Engineer: Which surface of the target does the nanobody cover? The target is an anti-sigma factor antagonist from Flavobacteriales, possibly a single domain of it.

Target: MSIEYTKQIENDIAVIKLVGKIIENQDGDGLLDEVDECTANGTNNFILNLKRLDYINSSGLNTFISILTKSRNAGGDTILCGINEKVSKLFLITKLNTLFTIVDNEQDAQNIFSKKLNI

Starting nanobody: QVQLVESGGGSVQAGGSLRLSCAASGTTFSIKVYGWFRQAPGKEREGVAALLVEIGYTYYADSVKGRFTVSLDNAKNTVYLQMNSLKPEDTALYYCAAVVGGIYVGGKGGFYDYWGQGTQVTVSA

In silico complex, binder last:
């Protein structure tokens, strides 16, 4: 079962809103293909909105690491927002919080990307 | 290791101003984010402001936006919170915090690595 998501390009940033659960490794394959298509088309910065993400396991964490790697290899970055307490604790236990920029909402993420471009 | 020491708290009437200071010491070059948090009696701790050191991005909670300003004197390793137009609901224990791993703003501060002891701000009607 693939994870449900929406994607929109705003200010040359791919905004991806995740919905539901990431339980199995292949659940993220469609999303990773979407990210590859974005970077192939020159969109290298990503916002992952996790507000509607109920559950995630190690397969889901690997999906996020893969997105981060793809965006950075293309010269961009990936910012997470809307993380809930359960997911936040999992990030702390796995130390994934040290790899990502995590903000409260999409507007904060957009603002950080805008500030980076003006530097 | 990082140590954070807040100062500048006190009592003020509504409409007044205070400036909080947070002096950082230790391995301060490793600090990626300075944050200000507050906890009012009977409430959960909440993020008030943050500053991302490398790019100078500042974040403010909606409740303080336009009234509070965070700034950094990198030469002194001191972060400030200028609080203007203070309201009784700003009464709280204010904490300085720092992140050395990753970048995190907002929330209740779960990703912040180092914390000060807090300084009290009391705003009377």
């Amino acid at each position: 079962m693939s994870i449900e998501y929406t994607k929109q390009i705003e200010n040359d940033i791919a905004v991806i809103k995740l919905v539901g659960k990431i339980i199995e490794n292949q659940d993220g394959d469609g999303l990773l293909d979407e990210v590859d298509e974005c970077t192939a088309n020159g969109t290298n910065n990503f916002i992952l909105n996790l507000k509607r993400l109920d559950y995630i396991n190690s397969s889901g964490l690997n999906t996020f690491i893969s997105i981060l790697t793809k965006s950075r290899n293309a010269g961009g970055d990936t910012i997470l927002c809307g993380i809930n307490e359960k997911v936040s604790k999992l990030f702390l236990i796995t130390k994934l919080n040290t790899l990502f920029t995590i903000v409260d909402n999409e507007q904060d993420a957009q603002n950080i990307f805008s500030k980076k471009l003006n530097i | 290791q990082v140590q954070l020491v807040e100062s500048g708290g006190g009592s003020v009437q509504a409409g007044g101003s205070l400036r909080l200071s947070c002096a950082a010491s230790g391995t301060t070059f490793s600090i990626k984010v300075y944050g200000w948090f507050r906890q009012a009696p009977g409430k959960e701790r909440e993020g008030v402001a943050a500053l991302l050191v490398e790019i100078g991005y500042t974040y403010y909670a909606d409740s303080v936006k336009g009234r509070f300003t965070v700034s950094l004197d990198n030469a002194k390793n001191t972060v400030y919170l200028q609080m203007n137009s203070l309201k009784p609901e700003d009464t709280a224990l204010y904490y300085c915090a720092a992140v050395v791993g990753g970048i995190y703003v907002g929330g209740k501060g779960g990703f912040y690595d180092y914390w000060g002891q807090g300084t009290q701000v009391t705003v009377s009607a």

Analyst: It covers a strand and the helices on either side. With each chain numbered sequentially, binder CDR3 pairs with the target backbone at F100 and I102, and binder F111 rests against target S88, F91, L92, N97 and I102. CDR2 lies along the target helix from D108 to K116. All structures and outcomes here are computed, not measured.

Engineer: The first trial makes L52F and I55T in CDR2. What happens?

Analyst: The pair is expected to reduce affinity. Binder L52 touches target I112, and binder I55 lies against target K115, K116 and I119. The variant has no reliable pose, so its contacts are unknown. The starting design remains the template, the best so far.

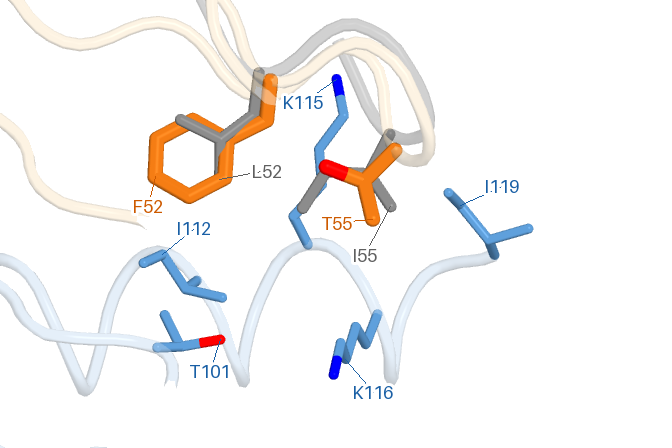
Binder edits I55T and L52F near target T101, I112, K115, K116 and I119, with old side chains gray, new ones orange and target residues blue. In every panel, a dashed line is a polar contact in that particular model; the text goes by what most predictions agree on, which may be fewer bonds.

Engineer: What about G102D with F111I in CDR3?

Analyst: That is a predicted loss, with no dependable pose. Binder G102 only grazes target N97, T98 and F100, while binder F111 covers the largely hydrophobic patch around target L92. Either an added charge or a lost ring could be responsible.

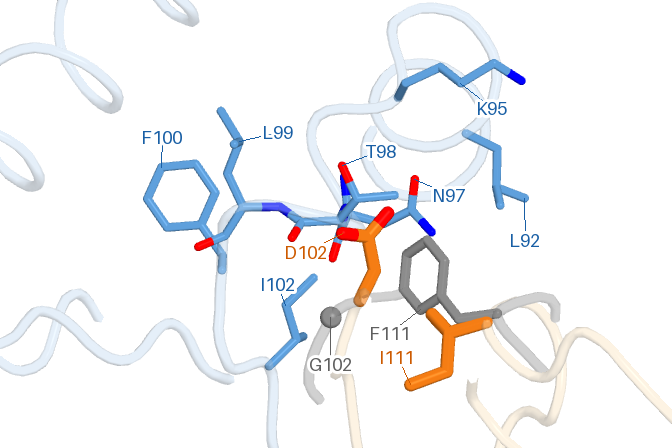
Binder F111I and G102D, laid onto the earlier pose, near target L92, N97, F100 and I102.

Engineer: And G101N alone?

Analyst: It is expected to enhance affinity. The glycine hardly reaches target N97 and T98, whereas asparagine settles against T98, plausibly suiting this polar spot. N101 enters the template.

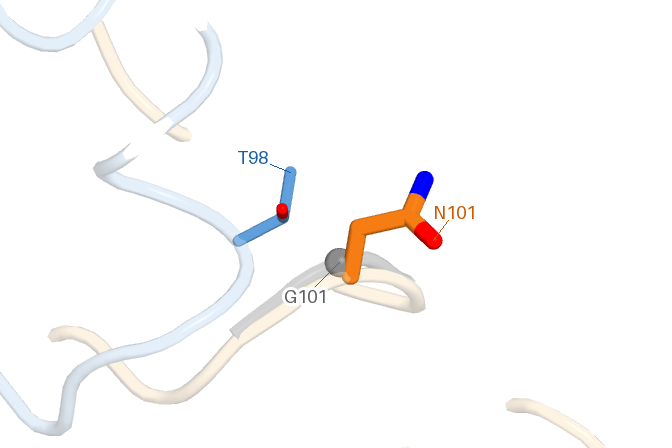
Binder G101N beside target T98.

Engineer: How does Y104S fare?

Analyst: By the model, it is more likely to bind. The tyrosine leans on target I102 and serine only brushes it, so the contacts don't explain the gain. S104 is carried forward.

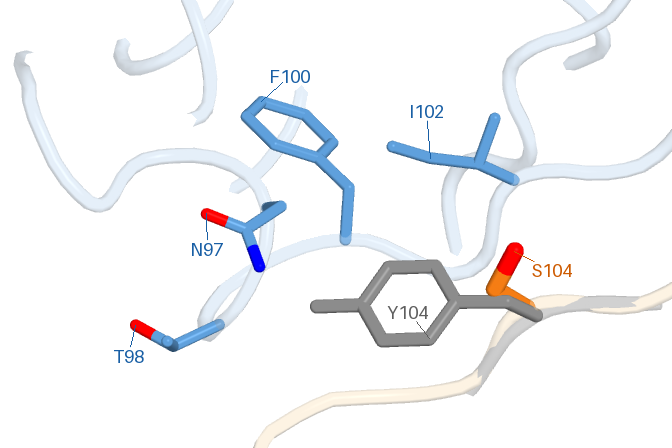
Binder Y104S near target N97, T98, F100 and I102.

Engineer: What do Y57P and F111N do together?

Analyst: They give a large predicted loss, and the binder cannot be placed with confidence. Both remove an aromatic ring, one from target N111 and I112, the other from the patch around target L92. Proline may also distort CDR2, but the effects can't be separated.

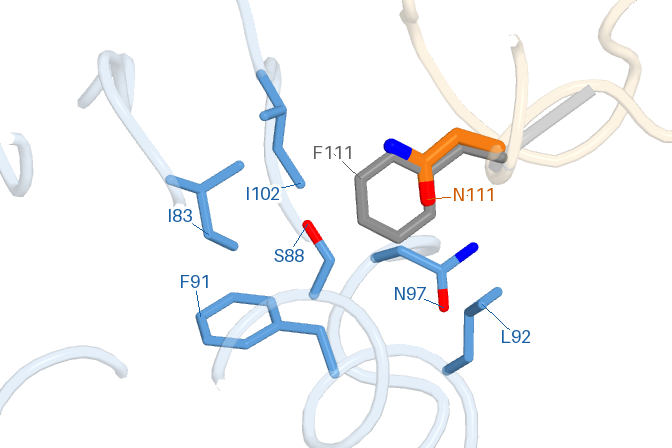
Binder F111N, laid onto the earlier pose, near target I83, S88, F91, L92, N97 and I102.

Engineer: And Y59W with G102A?

Analyst: This is expected to be a much weaker binder, again without a trustworthy pose. Binder Y59 hydrogen-bonds to target D104 and touches D108, and tryptophan lacks its hydroxyl. Alternatively, binder position 102 may need glycine's flexibility. The template stays.

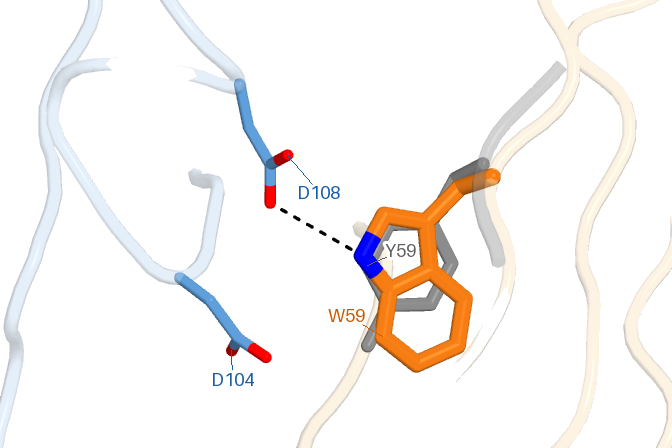
Binder Y59W near target D104 and D108.

Engineer: What comes of K108R with G110E?

Analyst: A predicted gain. Binder K108 forms a salt bridge with target E85; arginine instead lies against target I83 and hydrogen-bonds to its backbone and to S88. Binder G110 scarcely meets target L92, but glutamate contacts L92 and hydrogen-bonds to S88.

These additions seem to outweigh the contacts lost elsewhere, between binder L52, Y59 and N101 and target I112, D108 and T98 respectively. Both edits join the template and share the credit.

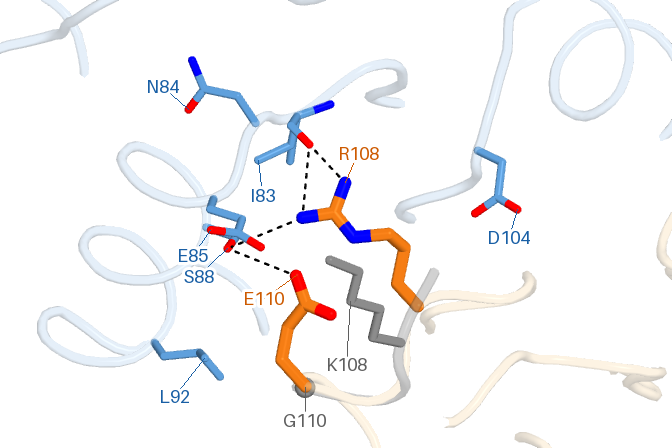
Binder K108R and G110E near target I83, E85, S88 and L92.

Engineer: What if N101G is combined with F111W?

Analyst: The variant is far less likely to bind, by the model. Binder N101 now only skims target N97 and T98, while binder F111 still covers S88, L92, N97 and I102 on the target. No credible pose emerges to show how the larger ring sits, and neither edit is kept.

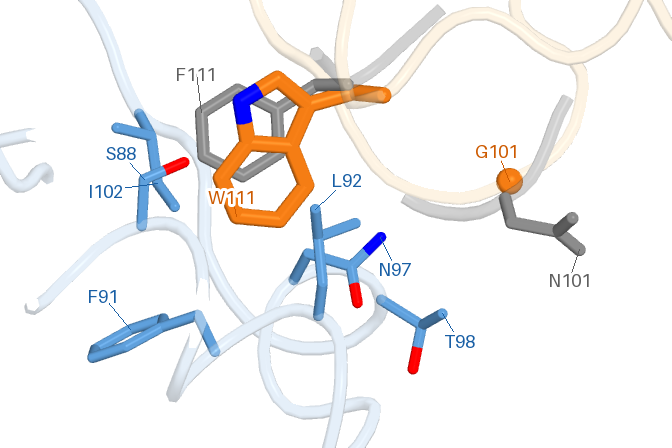
Binder F111W and N101G near target S88, F91, L92, N97, T98 and I102.

Engineer: Does G107S change anything?

Analyst: Predicted affinity is about the same. Serine keeps the backbone hydrogen bond to target D104 and adds one through its hydroxyl, which may merely replace a bond to water. The template keeps G107.

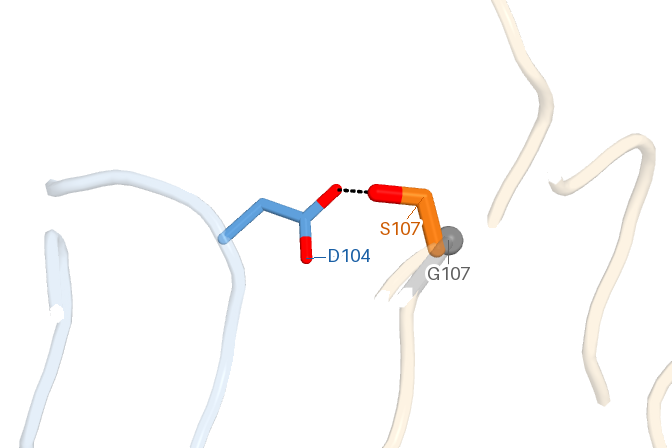
Binder G107S beside target D104.

Engineer: How about Y57L?

Analyst: It is expected to reduce affinity sharply. In the template, binder Y57 hydrogen-bonds to target D108 and rests on N111 and I112. Leucine keeps the latter contacts but cannot make the bond, and binder I55 loses hold of target K116 and I119. The tyrosine probably helps seat CDR2 on this helix.

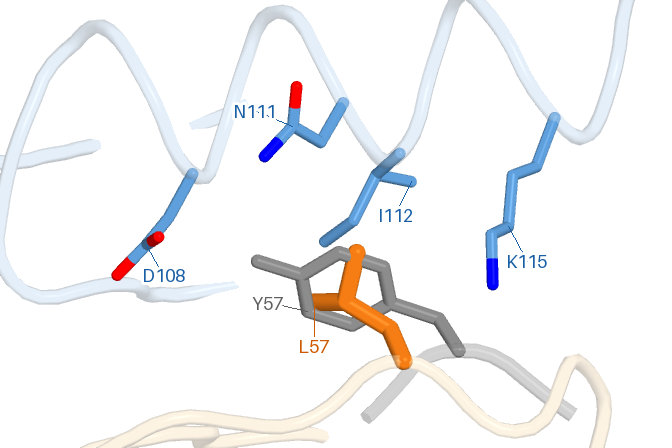
Binder Y57L near target D108, N111, I112 and K115.

Engineer: And N101G together with G107S?

Analyst: There is no clear predicted change, so the template stands. Serine again adds a bond to target D104, and glycine skims target N97 and T98 as asparagine does. Since G107S alone is neutral, N101 appears dispensable here. That suggests the earlier loss with N101G and F111W involves the tryptophan, at least in that setting.

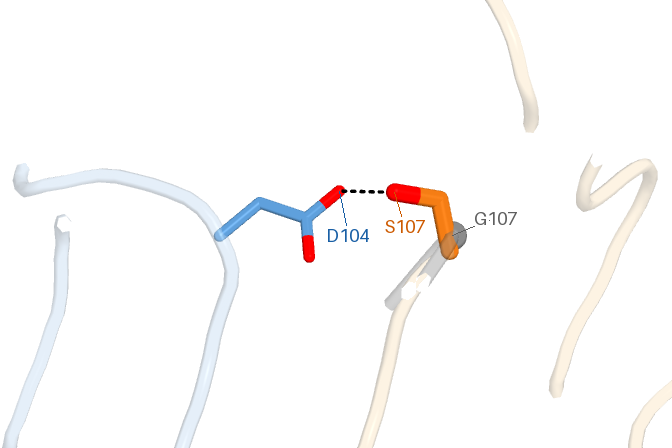
Binder G107S, from the paired edit, beside target D104.

Engineer: What does I55S do?

Analyst: It brings a large predicted loss. Isoleucine lies against target K115, K116 and I119, whereas serine finds no lasting contact and the binder shifts position. Lysine side chains have long hydrocarbon stems, so this site probably wants a nonpolar partner. That also fits the loss in the trial containing I55T.

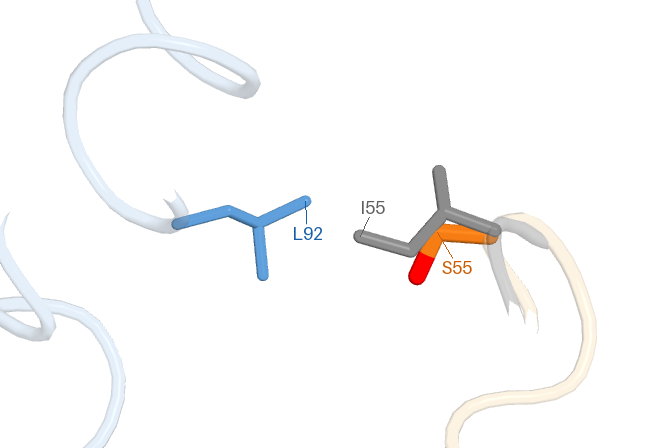
Binder I55S, with the old binder laid onto the new pose and target L92 drawn.

Engineer: What about Y57F with S104R?

Analyst: Expect a far weaker binder. Phenylalanine stays against target N111 and I112 but loses the hydrogen bond to D108. Arginine makes firmer contact with target I102 than serine does and forms a salt bridge with target D104. Meanwhile, binder R108 loses its bond to target I83, and binder E110 loses its bond to target S88 and its contact with L92. The missing hydroxyl echoes Y57L, though the arginine may also disturb CDR3.

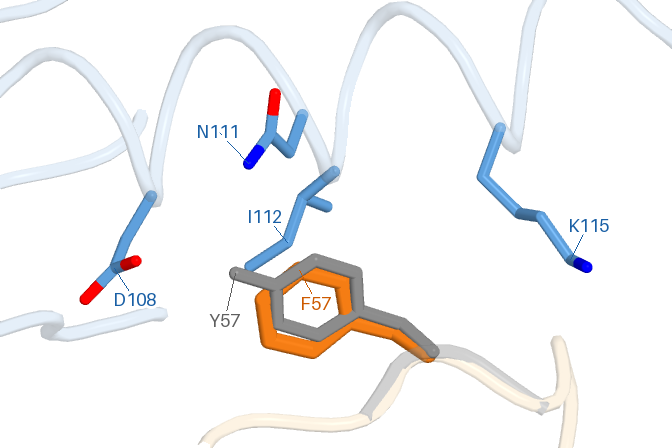
Binder Y57F near target D108, N111, I112 and K115.

Engineer: And I103D with F111L?

Analyst: The model makes this much less likely to bind. Binder I103 rests on target T101 and pairs with the backbone of I102; aspartate loses the pairing and hardly reaches T101. Leucine keeps target L92 and I102 but gives up S88 and N97. Binder S104 gains contact and a hydrogen bond with target I102, apparently too little to compensate.

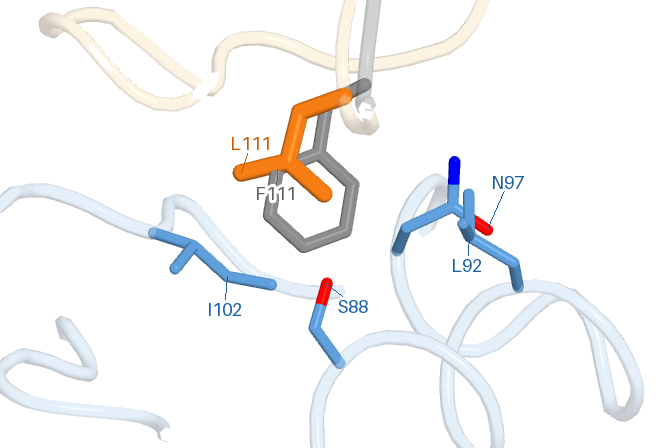
Binder F111L near target S88, L92, N97 and I102.

Engineer: How do S104Y and F111W fare together?

Analyst: They are expected to enhance affinity, and both enter the template. Where serine only brushes target I102, tyrosine lies along I102, V103 and D104 and hydrogen-bonds to D104. Tryptophan keeps the phenylalanine's contacts and adds target I83 and F91. Binder N101 and I103 also gain backbone hydrogen bonds to target N97 and F100 respectively, and binder R108 now touches target D104.

Earlier, removing this tyrosine is a predicted gain, and tryptophan is part of a large predicted loss. Their value therefore seems to depend on the surrounding loop, and neither can take sole credit.

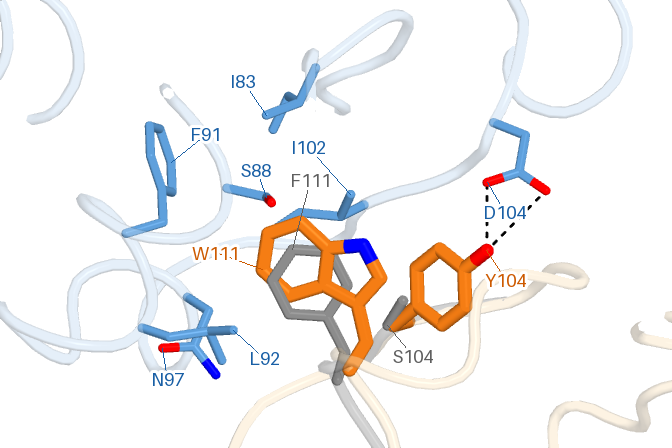
Binder F111W and S104Y near target I83, S88, F91, L92, N97, I102 and D104.

Engineer: Which design is best overall?

Analyst: That last one, which differs from the start by G101N, K108R, G110E and F111W. It is expected to be a far stronger binder than the start, and its interface is predicted with confidence.

Final nanobody: QVQLVESGGGSVQAGGSLRLSCAASGTTFSIKVYGWFRQAPGKEREGVAALLVEIGYTYYADSVKGRFTVSLDNAKNTVYLQMNSLKPEDTALYYCAAVVNGIYVGGRGEWYDYWGQGTQVTVSA

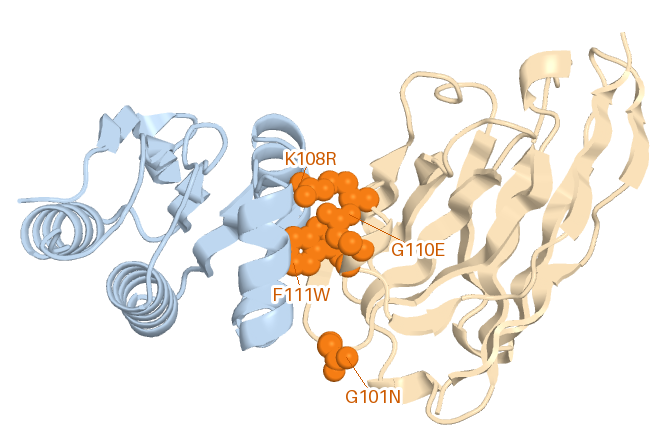
The whole final complex, with the target pale blue, the binder pale orange and side chains that differ from the start as orange spheres.

Engineer: So what does this target want from a binder?

Analyst: The predictions favor a CDR3 whose I103 and V105 pair with the target strand, with the backbone of G107 bonding to target D104. They favor a large aromatic at binder 111 over the patch around target F91 and L92, with tryptophan succeeding alongside Y104. Binder R108 and E110 together supply hydrogen bonds to target I83 and S88. On the helix covered by CDR2, they favor a nonpolar side chain at binder 55 and a tyrosine at 57, whose hydroxyl reaches target D108.

They disfavor serine at binder 55 and leucine at 57. Smaller side chains at 111, aspartate at 103 and replacements for G102 also look best avoided, although those appear only in paired edits. An extra hydrogen bond, as with G107S, need not bring a predicted gain.